Scientist: The target is thiamine phosphate synthase from an uncultured Oscillibacter species, possibly just one domain of it: MKIEGVKLRLYAVTDRAWAADEDALMDQIAAAIDGGAGIVQLREKHLDHDAFLREARRFVALCREKGVISIINDAVDIAAAVGADGVHVGQSDLAAGRAREVLGPDKLIGVSAHSVEE

The starting design is a 69-residue minibinder: GARIRVRLRARIPYIDIEAEGGADVSALAVPLDGRPYLLVLVEYRGRTYQYDIPLRSMNEEVEVIIEIN

Co-folded model of the target and the binder:
């Protein structure tokens, strides 16, 4: 089935390059939401656990205040701890099954895949 | 150009994505305004494409093919 989608909510993914510190990142997320984002994924690659937990807590609070869906990339335990609306995980059945086990039946679980240019 | 073929079995938690050509693909089944959608986000050569695909239910098996040239 080939489908032309109807955009009900813009889906934004954060990039660490958006901001040098946590306060600036939250400002950029707020700007994205004001610009129409209705779903935001927080993506961090190199942040230590405690720093990501603090950032994720602020991220979820901001999304909740604005009525926006919050998604955490990869860190299922952090998503559970901060009450995010969902996660994105890699494409293995084990990763998705683990995420469902941790988050319960009501949280959103998305899947991501990467390909290489030939 | 890249050919990105997304084959989705939108049954949570199992979403199977086949991507090629250097594209990054994320897919999330989500209820919006009481109706389920499969949201597909494709990042390719610095550009982002979003496809909102209506589903009959969160358990619907659907195959979606997206080609970007």
């Amino acid at each position: 089935m080939k489908i032309e989608g109807v955009k009900l909510r813009l889906y934004a993914v954060t990039d660490r390059a958006w901001a040098a510190d946590e306060d600036a990142l939250m400002d950029q997320i707020a700007a994205a939401i004001d610009g129409g984002a209705g779903i935001v994924q927080l993506r961090e690659k190199h942040l230590d656990h405690d720093a990501f937990l603090r950032e994720a807590r602020r991220f979820v609070a901001l999304c909740r205040e604005k009525g926006v869906i919050s998604i955490i990339n990869d860190a299922v335990d952090i998503a559970a701890a901060v009450g995010a609306d969902g996660v994105h995980v890699g494409q293995s059945d084990l990763a998705a099954g683990r995420a469902r086990e941790v988050l319960g039946p009501d949280k959103l679980i998305g899947v991501s895949a990467h390909s290489v240019e030939e | 150009g890249a050919r990105i073929r997304v084959r989705l079995r939108a049954r949570i938690p199992y979403i199977d994505i086949e991507a090629e050509g250097g594209a990054d693909v994320s897919a999330l089944a989500v209820p919006l305004d009481g109706r389920p959608y499969l949201l597909v986000l494709v990042e390719y050569r610095g550009r982002t494409y979003q496809y909102d695909i209506p589903l009959r239910s969160m358990n619907e098996e659907v195959e979606v093919i997206i080609e970007i040239n």

Where does it sit?

Colleague: Its third strand pairs with the target strand running from V111 to S115, through backbone hydrogen bonds from binder A23, V25 and A27. Binder I15 and I17, on the second strand, lie over target V111 to A113, while binder L28 and V30 meet target L108. All structures and binding effects here are computed, not measured.

Scientist: The first mutant is Y37R, where the binder's fourth strand makes no lasting contact with the target. What happens?

Colleague: It performs about the same in silico, so the starting design remains the incumbent. The arginine finds no steady partner either, which probably explains the indifference.

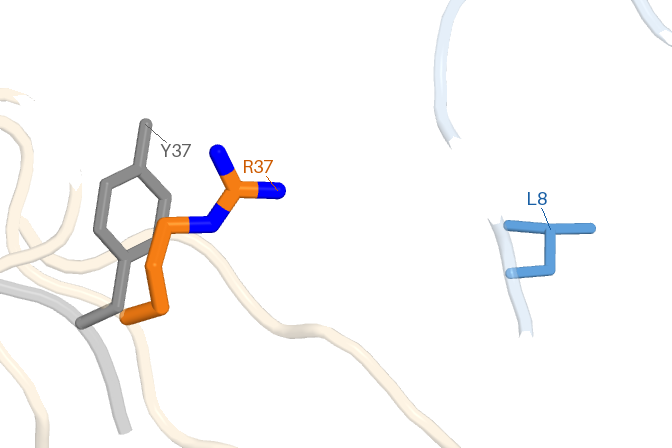
Y37R near target L8, with the old side chain gray, the new one orange and target residues blue. The close-ups each come from a single predicted structure, whose polar contacts are dashed; some don't hold up in repeat predictions, and the text doesn't count them.

Scientist: What about D24S? That third-strand aspartate rests against target H114 and hydrogen-bonds to it.

Colleague: This mutant outperforms the start in silico and becomes the incumbent. Serine keeps both interactions, so a small, neutral hydroxyl seems sufficient. Elsewhere, binder P13, L32 and Q50 pick up target D93, I39 and L8 respectively, while L32 and Q50 release target R9. The gain may come from that resettling.

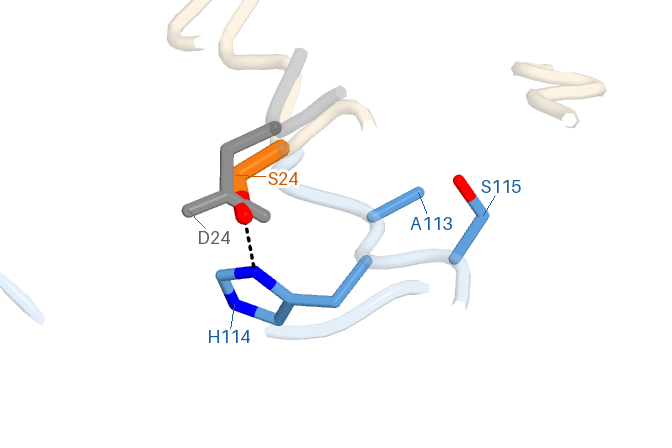
D24S with target A113, H114 and S115.

Scientist: Binder Y14, on the second strand, now just grazes target R100. How does Y14H fare?

Colleague: It is expected to be a weaker binder. Histidine only brushes target D93, and binder P13 loses its contact with that residue. Perhaps the larger tyrosine ring helps seat this edge.

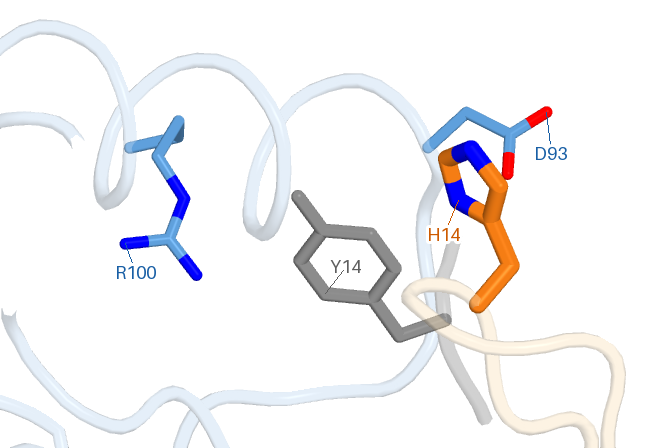
Y14H with target D93 and R100.

Scientist: And Y14K, replacing the same tyrosine near target R100?

Colleague: Lysine also underperforms in silico, so Y14 stays. It skims target D93 without forming a salt bridge, and the P13 contact again disappears. A flexible, charged chain apparently cannot stand in for the ring.

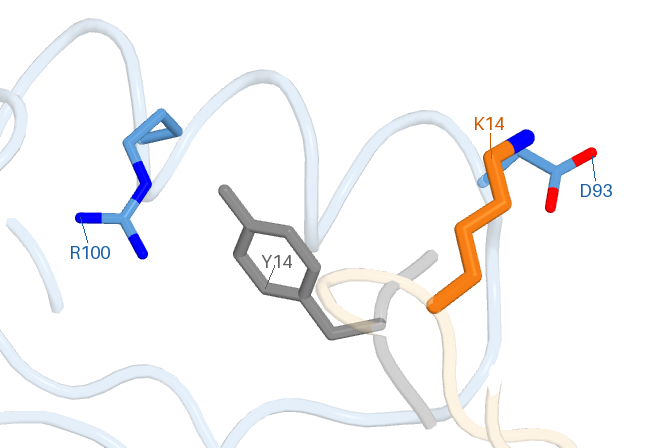
Y14K with target D93 and R100.

Scientist: Next is E63V, on the sixth strand, where the glutamate has no steady target partner.

Colleague: The prediction is a weaker binder, and the swap is dropped. Valine has no partner either. The P13, L32 and Q50 contacts gained with D24S vanish, but nothing at position 63 explains why.

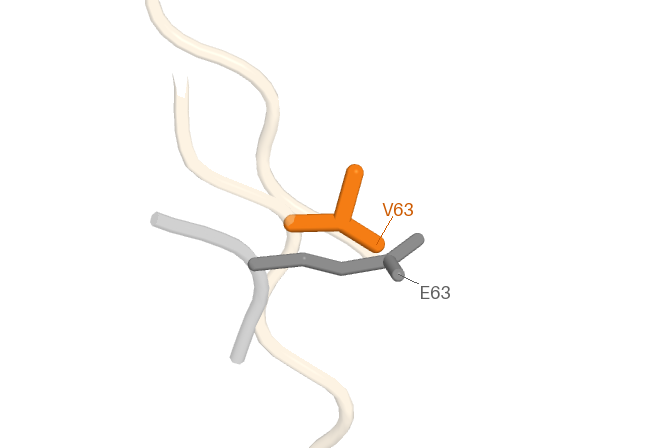
E63V, with no target residue close enough to draw.

Scientist: Take V25I, A27F and L32P together, all on the third strand. V25 and A27 pair with the backbone of target A113 and V111, and L32 touches target L10 and I39.

Colleague: That mutant underperforms badly in silico, and no reliable bound arrangement emerges. Proline lacks a backbone NH and tends to disrupt strands, while phenylalanine may crowd the pairing. The three effects cannot be separated, and none of the swaps is kept.

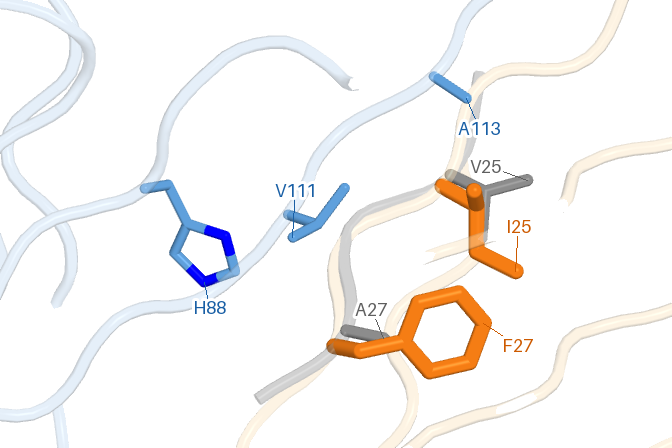
A27F and V25I laid onto the earlier design's pose, with target H88, V111 and A113.

Scientist: What does D52E do? The fifth-strand aspartate lies against target L8.

Colleague: It underperforms the incumbent in silico. Glutamate touches target L10 instead, and binder P13 loses target D93. The charge is unchanged, so the extra length is the likely problem.

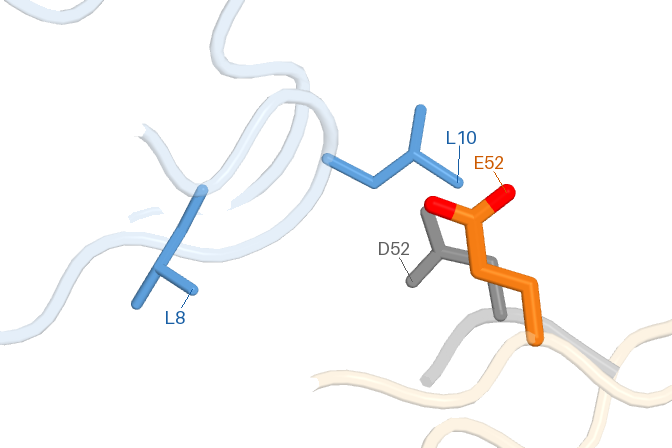
D52E with target L8 and L10.

Scientist: Binder I12, on the second strand, covers target A96, G97 and R100. What about I12R?

Colleague: In silico it is a draw, and the incumbent stands. Arginine retains only the R100 contact, while binder D33 gains a salt bridge to target R9. The losses and gains may cancel.

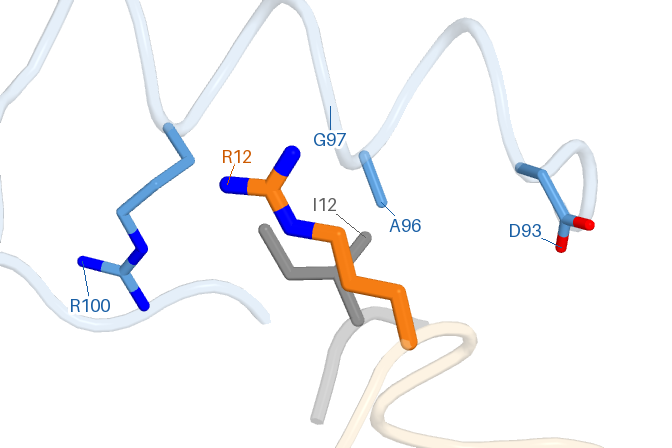
I12R with target D93, A96, G97 and R100.

Scientist: And L41F, where the fourth-strand leucine touches target V13?

Colleague: Predicted binding is about level, so leucine stays. The binder shifts and phenylalanine meets target Y11, but binder L28 loses target I71, and P13 and Q50 lose contacts too. The ring seems to trade one fit for another.

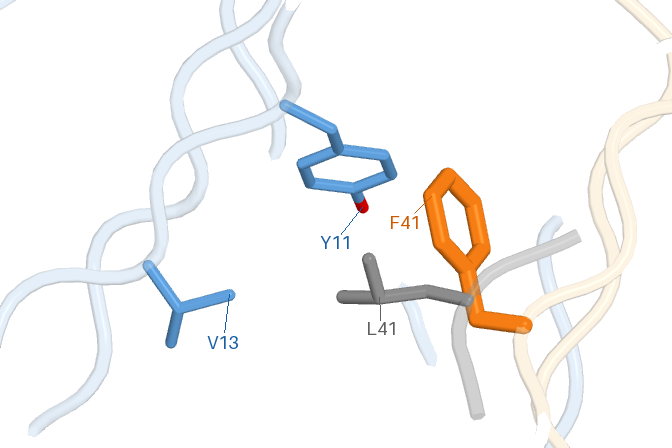
L41F with target Y11 and V13.

Scientist: Now consider A19S, S24D and E67R together. Second-strand A19 grazes target S115, S24 touches and hydrogen-bonds to target H114, and sixth-strand E67 has no lasting contact.

Colleague: This mutant is expected to be a stronger binder, and all three swaps enter the incumbent. S19 hydrogen-bonds to target S115, the restored D24 only brushes target A113 and H114, and R67 has no steady partner. The binder also shifts: I12 reaches target I109, P13 moves to target V111, and I15 hydrogen-bonds to target Q91 through the backbone, while I17 gives up target V111 and S112. The new serine bond plausibly helps, but no swap can take the credit alone.

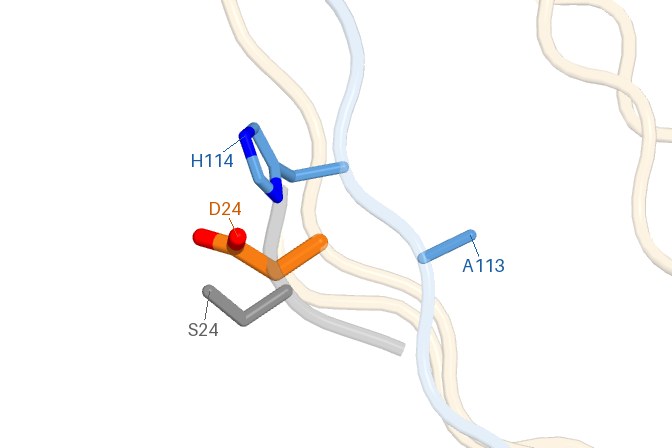
S24D with target A113 and H114.

Scientist: How about I15N, I17Q and A27E? Besides its Q91 bond, I15 covers target V111 to A113. I17 covers target A113 to S115, and A27 pairs with target V111.

Colleague: A far weaker binder is predicted, with no dependable placement on the target, so the set is discarded. Polar and charged groups are costly to bury, and these probably spoil the hydrophobic cover over the target strand. Their individual shares are unknown.

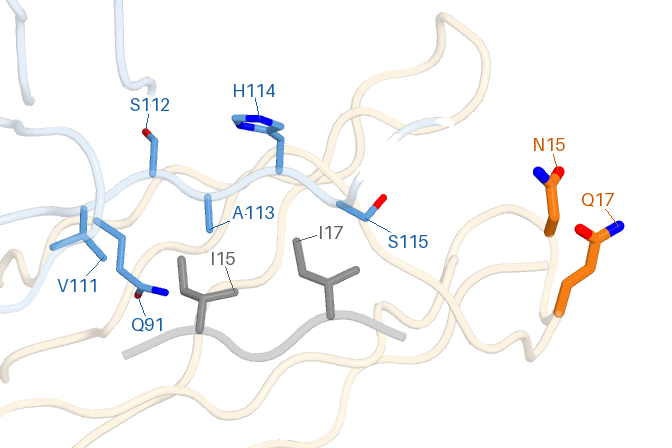
I15N and I17Q laid onto the earlier design's pose, with target Q91 and V111 to S115.

Scientist: Binder L32 currently touches target R9 and I39. What happens with L32I?

Colleague: It underperforms by a wide margin in silico, so L32 stays. Isoleucine keeps target R9 but loses I39, and the contacts that binder I12, P13 and I15 recently gained disappear. Branching closer to the backbone may put I39 out of reach and unsettle the whole fit.

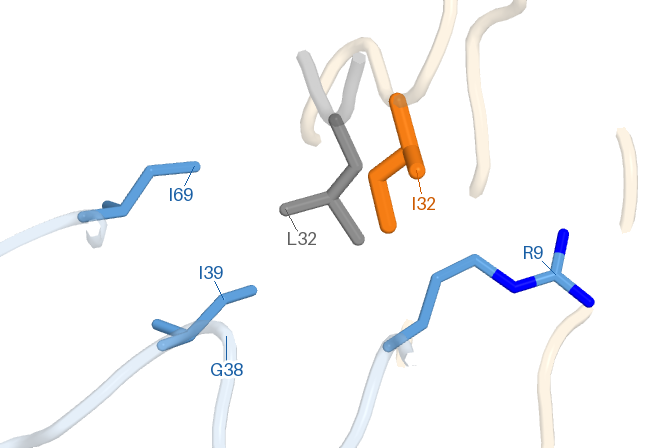
L32I with target R9, G38, I39 and I69.

Scientist: In this incumbent, Y14 lightly touches target Q91 and D93. What does Y14R give?

Colleague: An expected binder that is much weaker, so tyrosine remains. Arginine finds no steady partner and the binder shifts, with I12 losing target A96 and I109, and P13 losing target V111. As with histidine and lysine, this suggests the tyrosine supports its neighbours more than its own light contacts imply.

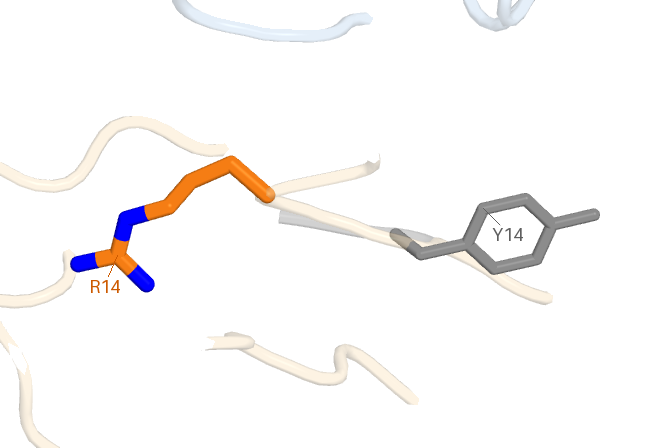
Y14R, with the old binder laid onto the new pose and no target residue close enough to draw.

Scientist: What about A10I, R11E and L39G? In a binder loop, A10 grazes target R100 and R11 forms a salt bridge with target D106. Fourth-strand L39 skims target Y11 and I39.

Colleague: Together they underperform severely in silico and yield no trustworthy complex, so the incumbent holds. Glutamate would repel target D106, and glycine could loosen the binder's sheet. Either is plausible, and A10I cannot be cleared.

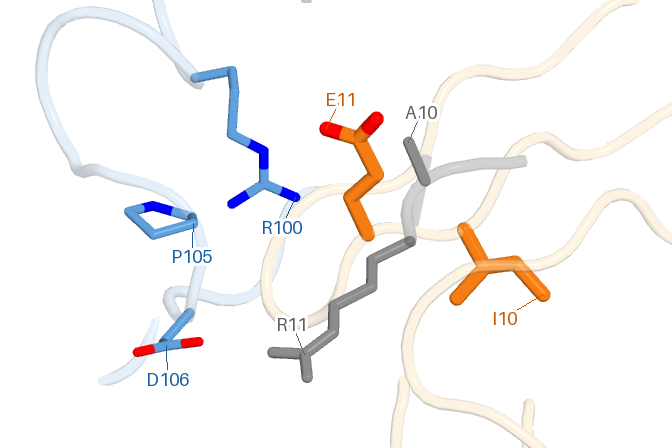
R11E and A10I laid onto the earlier design's pose, with target R100, P105 and D106.

Scientist: Then there is Y14F with I15K and I17D. Y14 sits lightly by target Q91 and D93, and the isoleucines span target V111 to S115.

Colleague: Predicted binding is far weaker, the placement is uncertain, and nothing is carried forward. As in the earlier mutant that replaced both isoleucines, losing their hydrophobic cover is the likely cause. It tells us little about phenylalanine at 14.

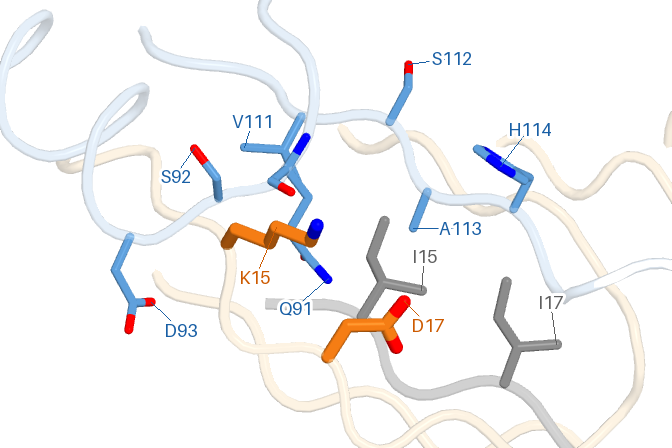
I15K and I17D laid onto the earlier design's pose, with target Q91 to D93 and V111 to H114.

Scientist: And P31E? That third-strand proline rests against target L108.

Colleague: It neither outperforms nor underperforms in silico, and proline is retained. Glutamate merely brushes target I69, which suggests the proline's contact is dispensable.

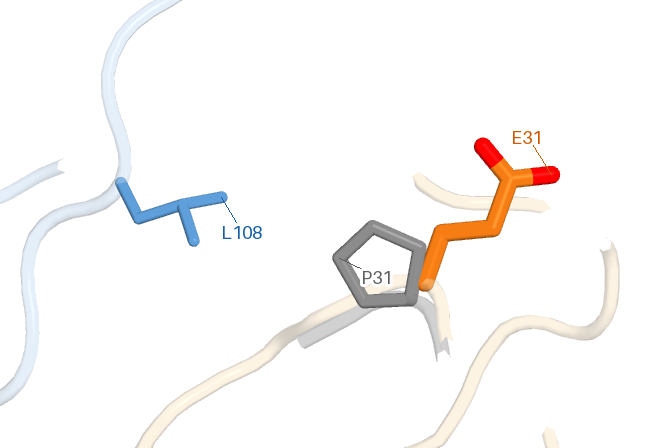
P31E with target L108.

Scientist: Binder L41 now lies against target Y11. How does L41I fare?

Colleague: It outperforms the incumbent in silico and replaces it. Isoleucine still meets target Y11, and binder Q50 loses a hydrogen bond to the backbone of target R9, so the contacts don't explain the gain. Isoleucine's preference for strands may steady the sheet.

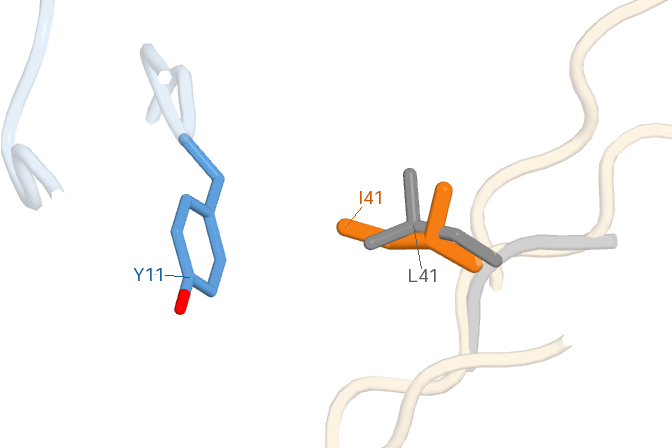
L41I with target Y11.

Scientist: Which design comes out best overall?

Colleague: That one, which differs from the start by A19S, L41I and E67R. It is expected to be a much stronger binder than the start, and its modelled interface is confident: GARIRVRLRARIPYIDIESEGGADVSALAVPLDGRPYLLVIVEYRGRTYQYDIPLRSMNEEVEVIIRIN

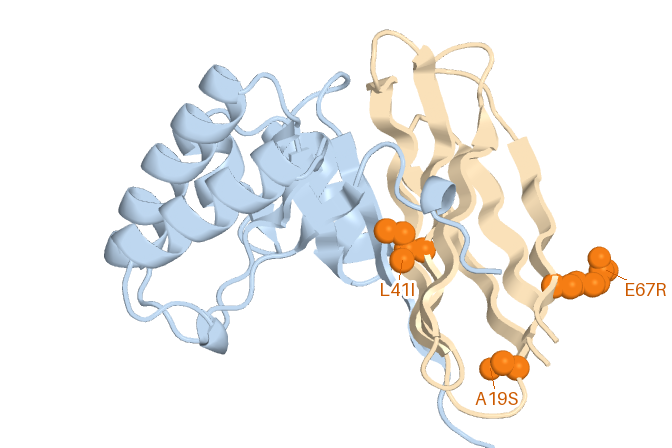
The final complex, with the target pale blue, the binder pale orange and the side chains that differ from the start as orange spheres.

Scientist: So what does this target want from a binder?

Colleague: The predictions favor a strand whose backbone, at binder 23, 25 and 27, pairs with target S115, A113 and V111. Beside it they favor hydrophobic cover from binder I15 and I17, though those positions change only in combinations. Binder L28, V30 and L32 extend the hydrophobic surface across target L108 and I39, and shape matters: leucine is preferred at 32, but isoleucine at 41, against target Y11. Tyrosine is favored at 14, and aspartate over glutamate at 52.

The best model also has binder serines 19 and 26 hydrogen-bonding to target S115 and S112, and salt bridges from binder R11 to target D106 and binder D33 to target R9. Binder positions 12, 31 and 37 each tolerate the charged swap tried. The predictions argue against histidine, lysine or arginine at 14, and against valine at 63. Less specifically, they disfavor combinations that make 15 and 17 polar, reverse the charge at 11, or bring bulk and an extra proline into the pairing strand.